# Substitutions in a minibinder against a DUF5666 domain

The target is a DUF5666 domain-containing protein from Myxococcota, possibly one domain of a longer chain. The site is an exposed strand and its neighbouring loops, approached by a 63-residue minibinder.

Target sequence: MGRRMRLVAASSLGLGFGFGVALVPAVAQQEKAPQGEMEVTGPVTNLSGTCPSLQFTIATQQVTTDANTEFDDGTCDAIVNGLAVEVEGMVGSDGVLAAEEVDLKVD

Starting binder: SVRVRFRFFFDDGSEMTETVFFDENGKPFASKIHTDSKGNTWEFNVFEEDGRMRYTLVRRPAQ

Backbone model:
């Protein structure tokens, strides 16, 4: 750690601000980002993983599934690259769609 | 064909929905501005980064 000034006020449980009052960071406008729902339909590509925990892409959208994901009109094991699916779920700040439901579109 | 749609729910009970378009090179695009009942403006944009679709939703400060 080679810092020459680090402990000017040791009175902190975590008082890294070290001044008795939180000096204002510029914008405390933290309205938390709204939660996003996402619906994506298209062919599965780049499939990997083992059911029920799969990872795949539709177009440029990364999707993951898990044991809580509902699979409709087929089973998880029927998902293969090229199969058209519709996925609904929540998208996180990392841009990954955590699938709540995957509907297999067989024509 | 590929279809992608986002829906966001805001603290004032309003919501925004926007469909993503894909250009001739397959790149995703969406751009929309939402104003909530408190006067906040939210800019929504979808783009590709590192081969993955990503979005931003940014609040603009009140004038």
């Amino acid at each position: 750690m080679g810092r020459r000034m680090r402990l000017v006020a040791a009175s902190s449980l975590g008082l890294g601000f070290g001044f008795g009052v939180a000096l204002v960071p510029a914008v405390a406008q933290q309205e938390k980002a709204p939660q996003g729902e996402m619906e994506v339909t298209g062919p599965v590509t780049n499939l990997s993983g083992t059911c029920p925990s799969l990872q795949f892409t539709i177009a440029t959208q990364q999707v993951t599934t898990d044991a809580n994901t509902e699979f409709d009109d087929g089973t998880c094991d029927a998902i293969v690259n090229g199969l058209a699916v519709e996925v609904e779920g929540m998208v996180g700040s990392d841009g990954v769609l955590a699938a709540e439901e995957v509907d297999l579109k067989v024509d | 064909s590929v279809r992608v749609r986002f829906r966001f729910f805001f603290d004032d009970g309003s919501e925004m929905t926007e469909t993503v378009f894909f250009d001739e090179n397959g790149k995703p695009f969406a751009s929309k501005i939402h104003t909530d009942s408190k006067g906040n403006t939210w800019e929504f944009n979808v783009f590709e980064e590192d081969g993955r679709m990503r979005y931003t939703l940014v609040r603009r400060p009140a004038q």

All structures and outcomes here are model predictions, untested by experiment.

The binder's first strand initially pairs with the target backbone at Glu37, Glu39 and Thr41, while its sixth strand lies against target Thr60, Gln61 and Val91. Every substitution is in the binder, and each variant is compared with its parent, the best design so far.

## 1. Position 28

Changing proline 28 to leucine gives a large predicted loss. The proline, on the fourth strand, only grazes target Thr60, yet the variant has no reliable placement. Proline's rigid ring may matter more to the binder's shape than to direct contact.

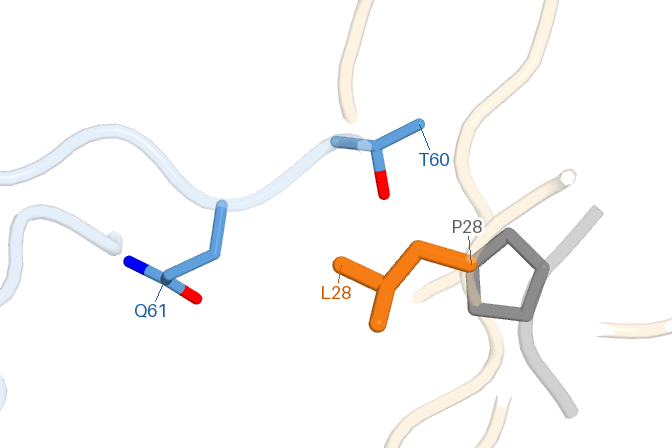
Proline 28 to leucine near target Thr60 and Gln61, overlaid on the parent's pose, with the old side chain gray, the new one orange and target residues blue. Here and below, any dashes link polar atoms that lie close in one sampled model; a bond that most other predictions lack is treated as absent in the text.

## 2. Positions 3, 8 and 40

With arginine 3 to tyrosine, phenylalanine 8 to glutamate and asparagine 40 to tyrosine, the binder is much less likely to bind, by the model. No dependable complex emerges. In the parent, Arg3 rests on target Thr41 and Phe8 on target Pro34 and Gly36, while Asn40 makes no lasting contact. A charge on that nonpolar patch is a plausible cause, though untested alone.

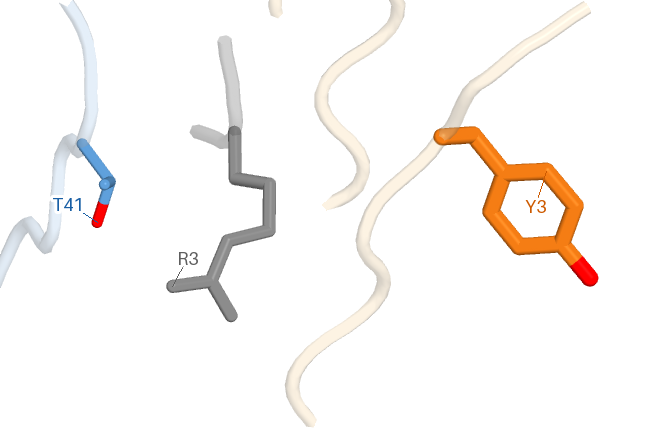
Arginine 3 to tyrosine beside target Thr41, overlaid on the parent's pose.

## 3. Position 6

Substituting phenylalanine 6 to leucine leaves the prediction about level, so the parent stays. This first-strand residue keeps target Met38 but no longer reaches target Val91. New packing by binder Val2 on target Ile58 and binder Val4 on target Met38 may compensate for the smaller side chain.

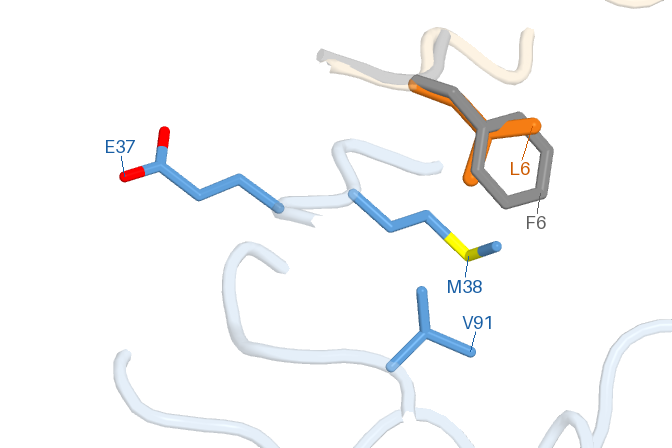
Phenylalanine 6 to leucine with target Glu37, Met38 and Val91.

## 4. Position 51

Glycine 51 to glutamine makes no appreciable predicted difference and is not kept. Either residue in this loop merely brushes target Thr60, so the added amide apparently finds no partner.

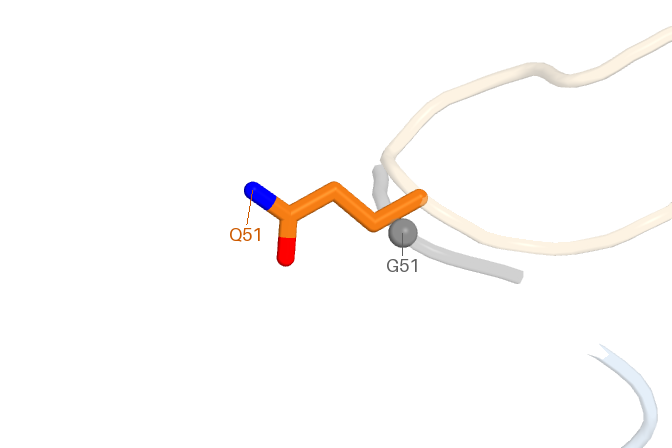
Glycine 51 to glutamine, with no target residue near enough to draw.

## 5. Positions 22 and 55

Combining phenylalanine 22 to histidine with tyrosine 55 to leucine brings a large predicted loss. The model cannot place this variant with confidence. The parent's Phe22 just meets target Ala59, whereas its Tyr55 sits against target Val91. Losing either ring could disturb the interface or the fold.

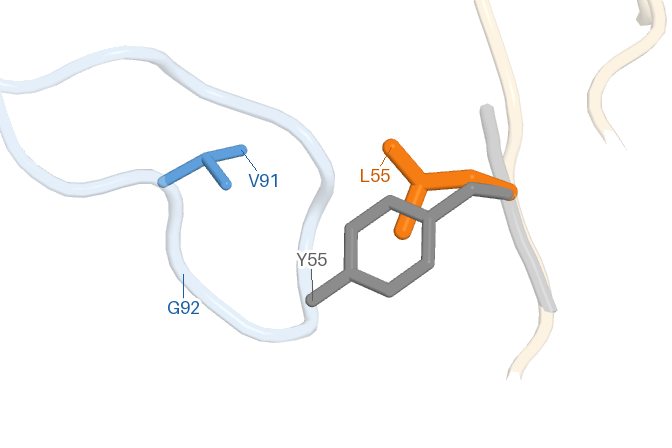
Tyrosine 55 to leucine near target Val91 and Gly92, overlaid on the parent's pose.

## 6. Position 6

Phenylalanine 6 to tyrosine produces a large predicted gain, and this variant becomes the parent. Both rings lie against target Met38 and Val91. Tyrosine preserves the aromatic surface and adds a hydroxyl, which could suit a partly exposed site, but no new hydrogen bond from it explains the gain.

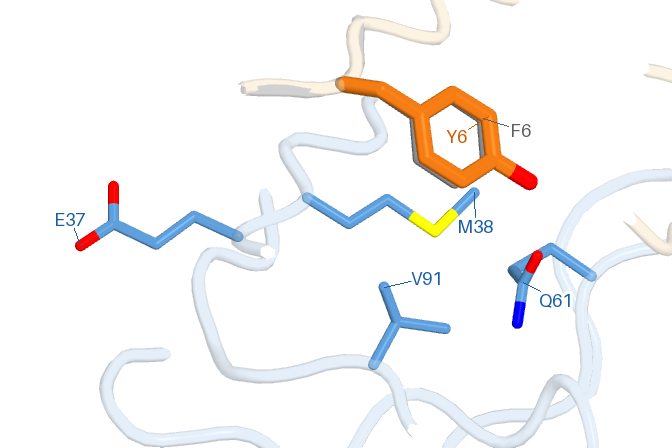
Phenylalanine 6 to tyrosine with target Glu37, Met38, Gln61 and Val91, the old binder overlaid on the new pose.

## 7. Positions 7 and 52

Together, arginine 7 to aspartate and arginine 52 to glutamine leave predicted binding much as it was, and neither is retained. Residue 7 still pairs with target Glu37 through its backbone, which may be why it tolerates charge reversal. Residue 52 remains at the fringe of target Thr60 and Gln62. Binder Arg54 gains a hydrogen bond to the target's Ser93 backbone and contact with its Asp94.

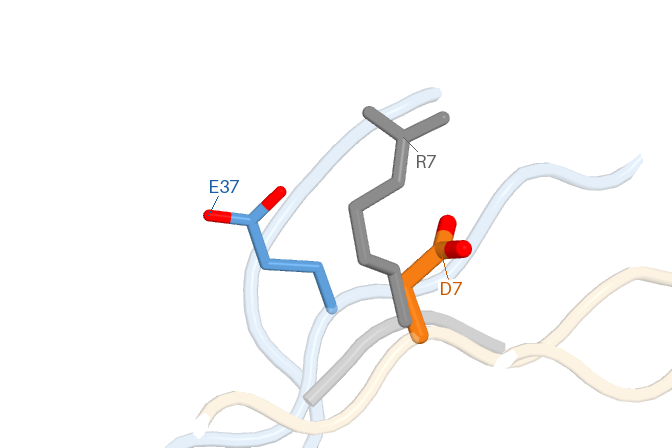
Arginine 7 to aspartate beside target Glu37.

## 8. Positions 10, 38 and 56

A variant carrying phenylalanine 10 to tyrosine, lysine 38 to arginine and threonine 56 to isoleucine is less likely to bind, by the model. Either ring at position 10 covers target Pro34, and the other positions make no sustained contact before or after. The contacts leave this loss unexplained.

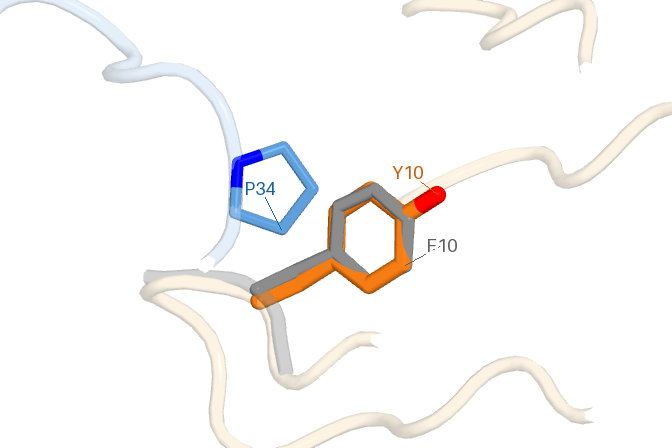
Phenylalanine 10 to tyrosine beside target Pro34, the old binder overlaid on the new pose.

## 9. Positions 21 and 38

Phenylalanine 21 to lysine with lysine 38 to asparagine yields a predicted gain, and both are carried forward. Neither position, on the third strand and in a loop respectively, engages the target consistently in either design. The benefit may act through the binder's own structure and cannot be assigned to one substitution.

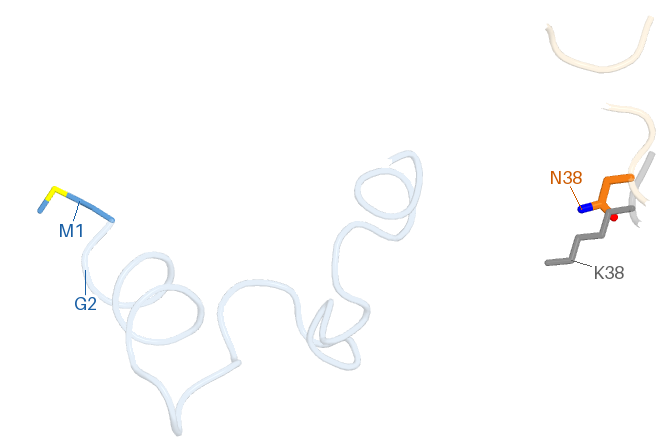
Lysine 38 to asparagine with target Met1 and Gly2.

## 10. Position 55

A large predicted loss follows from tyrosine 55 to tryptophan. Like tyrosine, the indole lies against target Val91 and Gly92 and hydrogen-bonds to the Gly92 backbone. Elsewhere, binder Arg3 loses its packing and side-chain hydrogen bond with target Thr41. The bulkier ring may shift the binder, although these small contact changes hardly account for the drop.

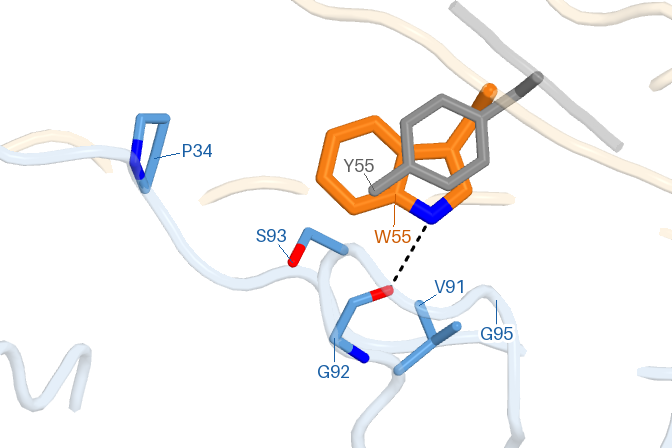
Tyrosine 55 to tryptophan among target Pro34, Val91, Gly92, Ser93 and Gly95.

## 11. Positions 3, 8 and 9

Arginine 3 to lysine, phenylalanine 8 to tyrosine and phenylalanine 9 to arginine make the binder far less likely to bind, by the model. Lys3 keeps only backbone pairing with target Thr41. Residue 8 moves from target Pro34 and Gly36 to Gln35, and residue 9 loses target Gln35 and Glu37. Binder Phe10 and Trp42 also leave target Pro34, and binder Tyr6 trades target Met38 for Gly36. Despite added packing by binder Val4 and Arg7, uncovering the proline probably costs more.

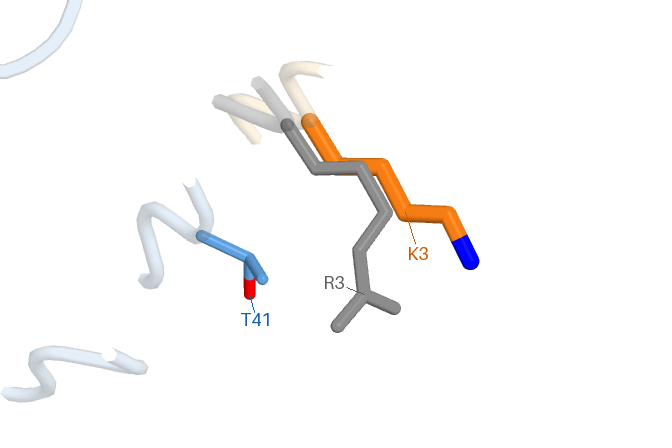
Arginine 3 to lysine beside target Thr41, the old binder overlaid on the new pose.

## 12. Positions 3, 10 and 55

The set of arginine 3 to glutamine, phenylalanine 10 to isoleucine and tyrosine 55 to asparagine causes a large predicted loss. The binder's position becomes uncertain. The replaced side chains meet target Thr41, Pro34 and the Val91–Gly92 pair, respectively, so shrinking all three may weaken several anchors at once.

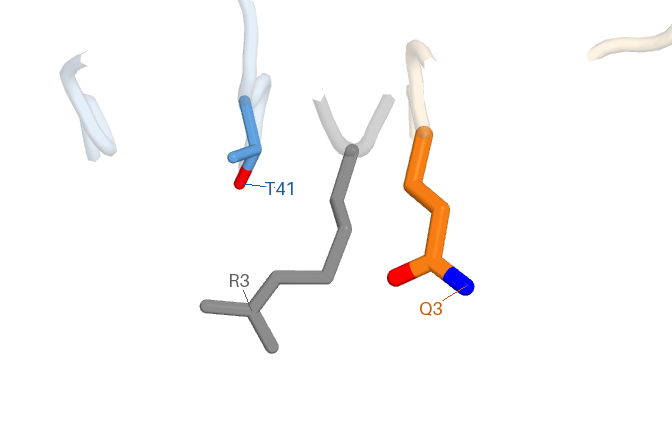
Arginine 3 to glutamine beside target Thr41.

## 13. Positions 8 and 42

By the model, phenylalanine 8 to leucine plus tryptophan 42 to valine makes binding much less likely. No convincing pose remains. Both original rings press on target Pro34, and aromatic faces stack well against proline. Smaller aliphatic side chains probably cover it poorly.

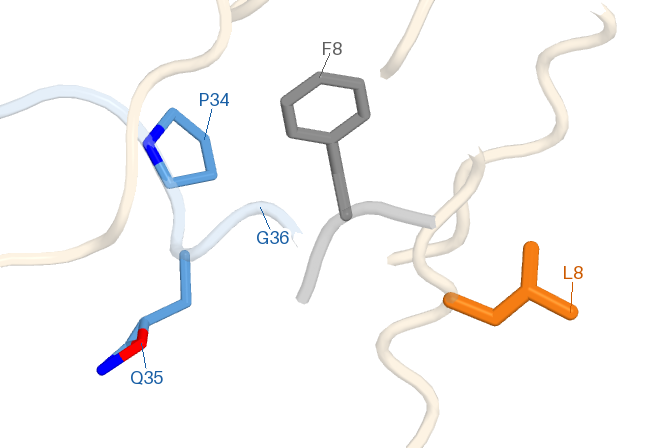
Phenylalanine 8 to leucine near target Pro34, Gln35 and Gly36, overlaid on the parent's pose.

## 14. Positions 3 and 53

Pairing arginine 3 to glutamine with methionine 53 to isoleucine results in a large predicted loss. Gln3 retains only the backbone link to target Thr41. Ile53 still hydrogen-bonds to target Thr60 and touches Gln61, but loses methionine's packing against Thr60, while binder Phe22 leaves target Ala59. Branched isoleucine may fit less well than flexible methionine, though the two substitutions are not separated.

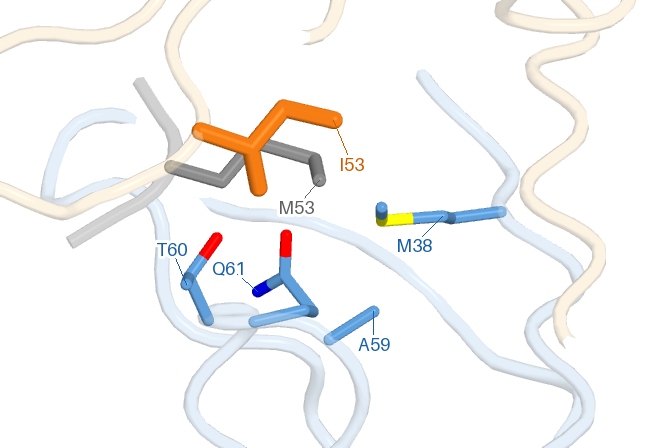
Methionine 53 to isoleucine among target Met38, Ala59, Thr60 and Gln61.

## 15. Position 52

The prediction is essentially unchanged for arginine 52 to lysine, and the parent stands. Lysine keeps the charge and settles against target Gln62, which arginine only skims. Binder Arg3 loses its side-chain hydrogen bond to target Thr41, suggesting that this bond is dispensable.

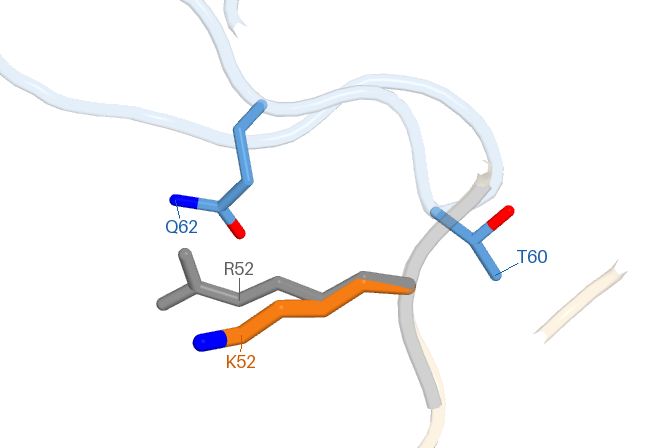
Arginine 52 to lysine near target Thr60 and Gln62.

## 16. Positions 8 and 28

Phenylalanine 8 to histidine together with proline 28 to asparagine shows a large predicted loss. The model finds no trustworthy arrangement. Histidine offers target Pro34 and Gly36 a smaller, more polar ring, but replacing binder Pro28 alone is already damaging in variant 1, so either substitution could be responsible.

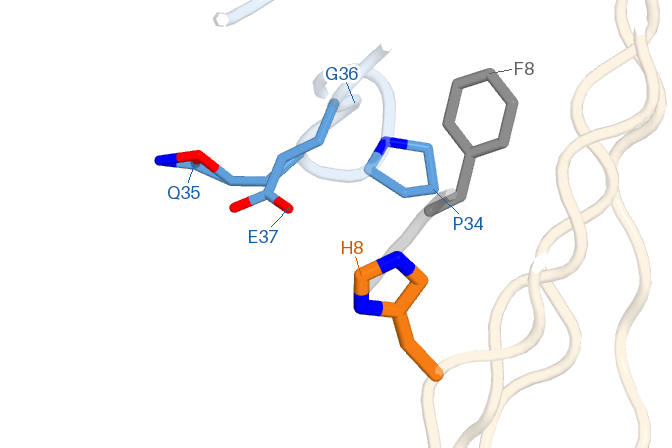
Phenylalanine 8 to histidine near target Pro34, Gln35, Gly36 and Glu37, overlaid on the parent's pose.

## 17. Positions 9, 33 and 62

With phenylalanine 9 to arginine, isoleucine 33 to glutamate and alanine 62 to proline, the binder is more likely to bind, by the model, and all three are kept. Residue 9 gives up backbone pairing with target Gln35 but adds a salt bridge to its packing on target Glu37. The other two stay off the interface. Binder Arg7 gains packing on target Glu37 and binder Asp11 engages target Gln30, while binder Arg3 and Phe22 lose side-chain contacts with target Thr41 and Ala59. The charge pairing may help, but it depends on context, since Arg9 forms no such bridge in variant 11.

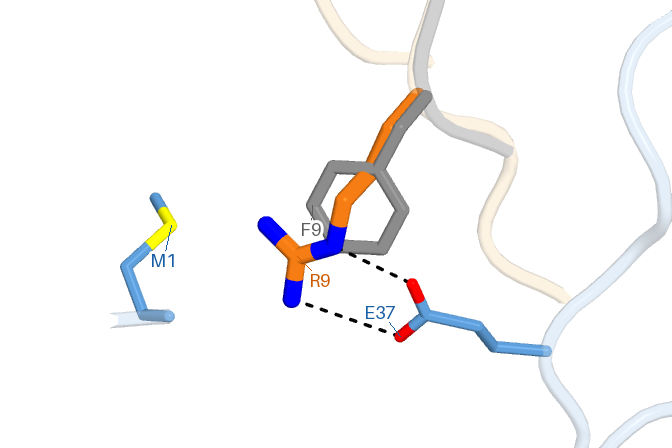
Phenylalanine 9 to arginine with target Met1 and Glu37, the old binder overlaid on the new pose.

## 18. Positions 10, 52 and 59

Phenylalanine 10 to proline, arginine 52 to glutamine and arginine 59 to glutamate give a large predicted loss. The complex is no longer confidently modelled. The parent's Phe10 covers target Pro34, its Arg52 meets target Gln62, and its Arg59 hydrogen-bonds to the target's Gln30 backbone and rests on Glu31. Proline could disrupt the first strand, and glutamate could repel target Glu31. Gln52, tolerated in variant 7, is a less likely cause.

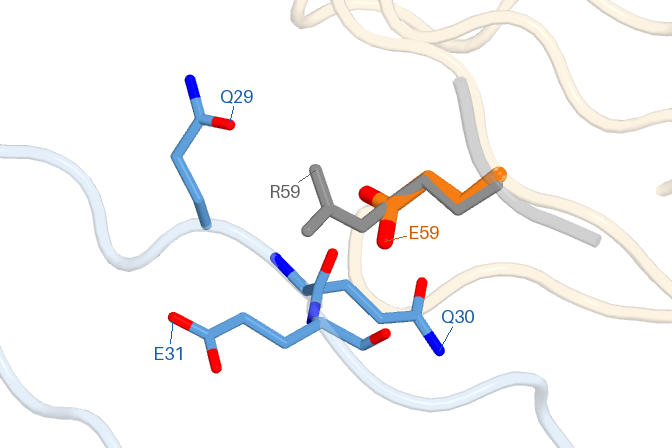
Arginine 59 to glutamate near target Gln29, Gln30 and Glu31, overlaid on the parent's pose.

## The final design and what the target favors

Variant 17 is the best overall, with a confidently modelled interface and a large predicted gain over the start. It carries Tyr6, Arg9, Lys21, Glu33, Asn38 and Pro62.

Final binder: SVRVRYRFRFDDGSEMTETVKFDENGKPFASKEHTDSNGNTWEFNVFEEDGRMRYTLVRRPPQ

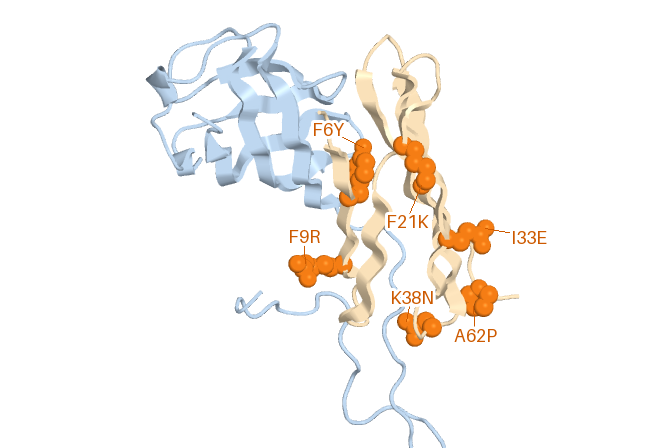
The final complex, with the target pale blue, the binder pale orange and side chains that differ from the start as orange spheres.

The predictions favor a binder strand that pairs through positions 3, 5 and 7 with target Thr41, Glu39 and Glu37. Arginines at binder positions 5, 7 and 9 complement the glutamates, although Arg7 appears replaceable. Binder Val4 and Tyr6 cover target Met38, Val40 and Val91, with tyrosine the best residue tried at position 6.

Around target Ala33 and Pro34, the favored designs keep binder Phe8, Phe10, Trp42 and Leu57. They also keep binder Met53 against target Thr60, Tyr55 against target Val91 and Gly92, and Arg59 beside target Gln30 and Glu31. Binder positions 51 and 52 appear more permissive.

The clearest substitutions to avoid, each a large predicted loss on its own, are proline 28 to leucine and tyrosine 55 to tryptophan. The predictions also discourage replacing binder Arg3, Phe8 or Phe10, or shrinking Trp42 or Tyr55, though that evidence comes only from combined substitutions.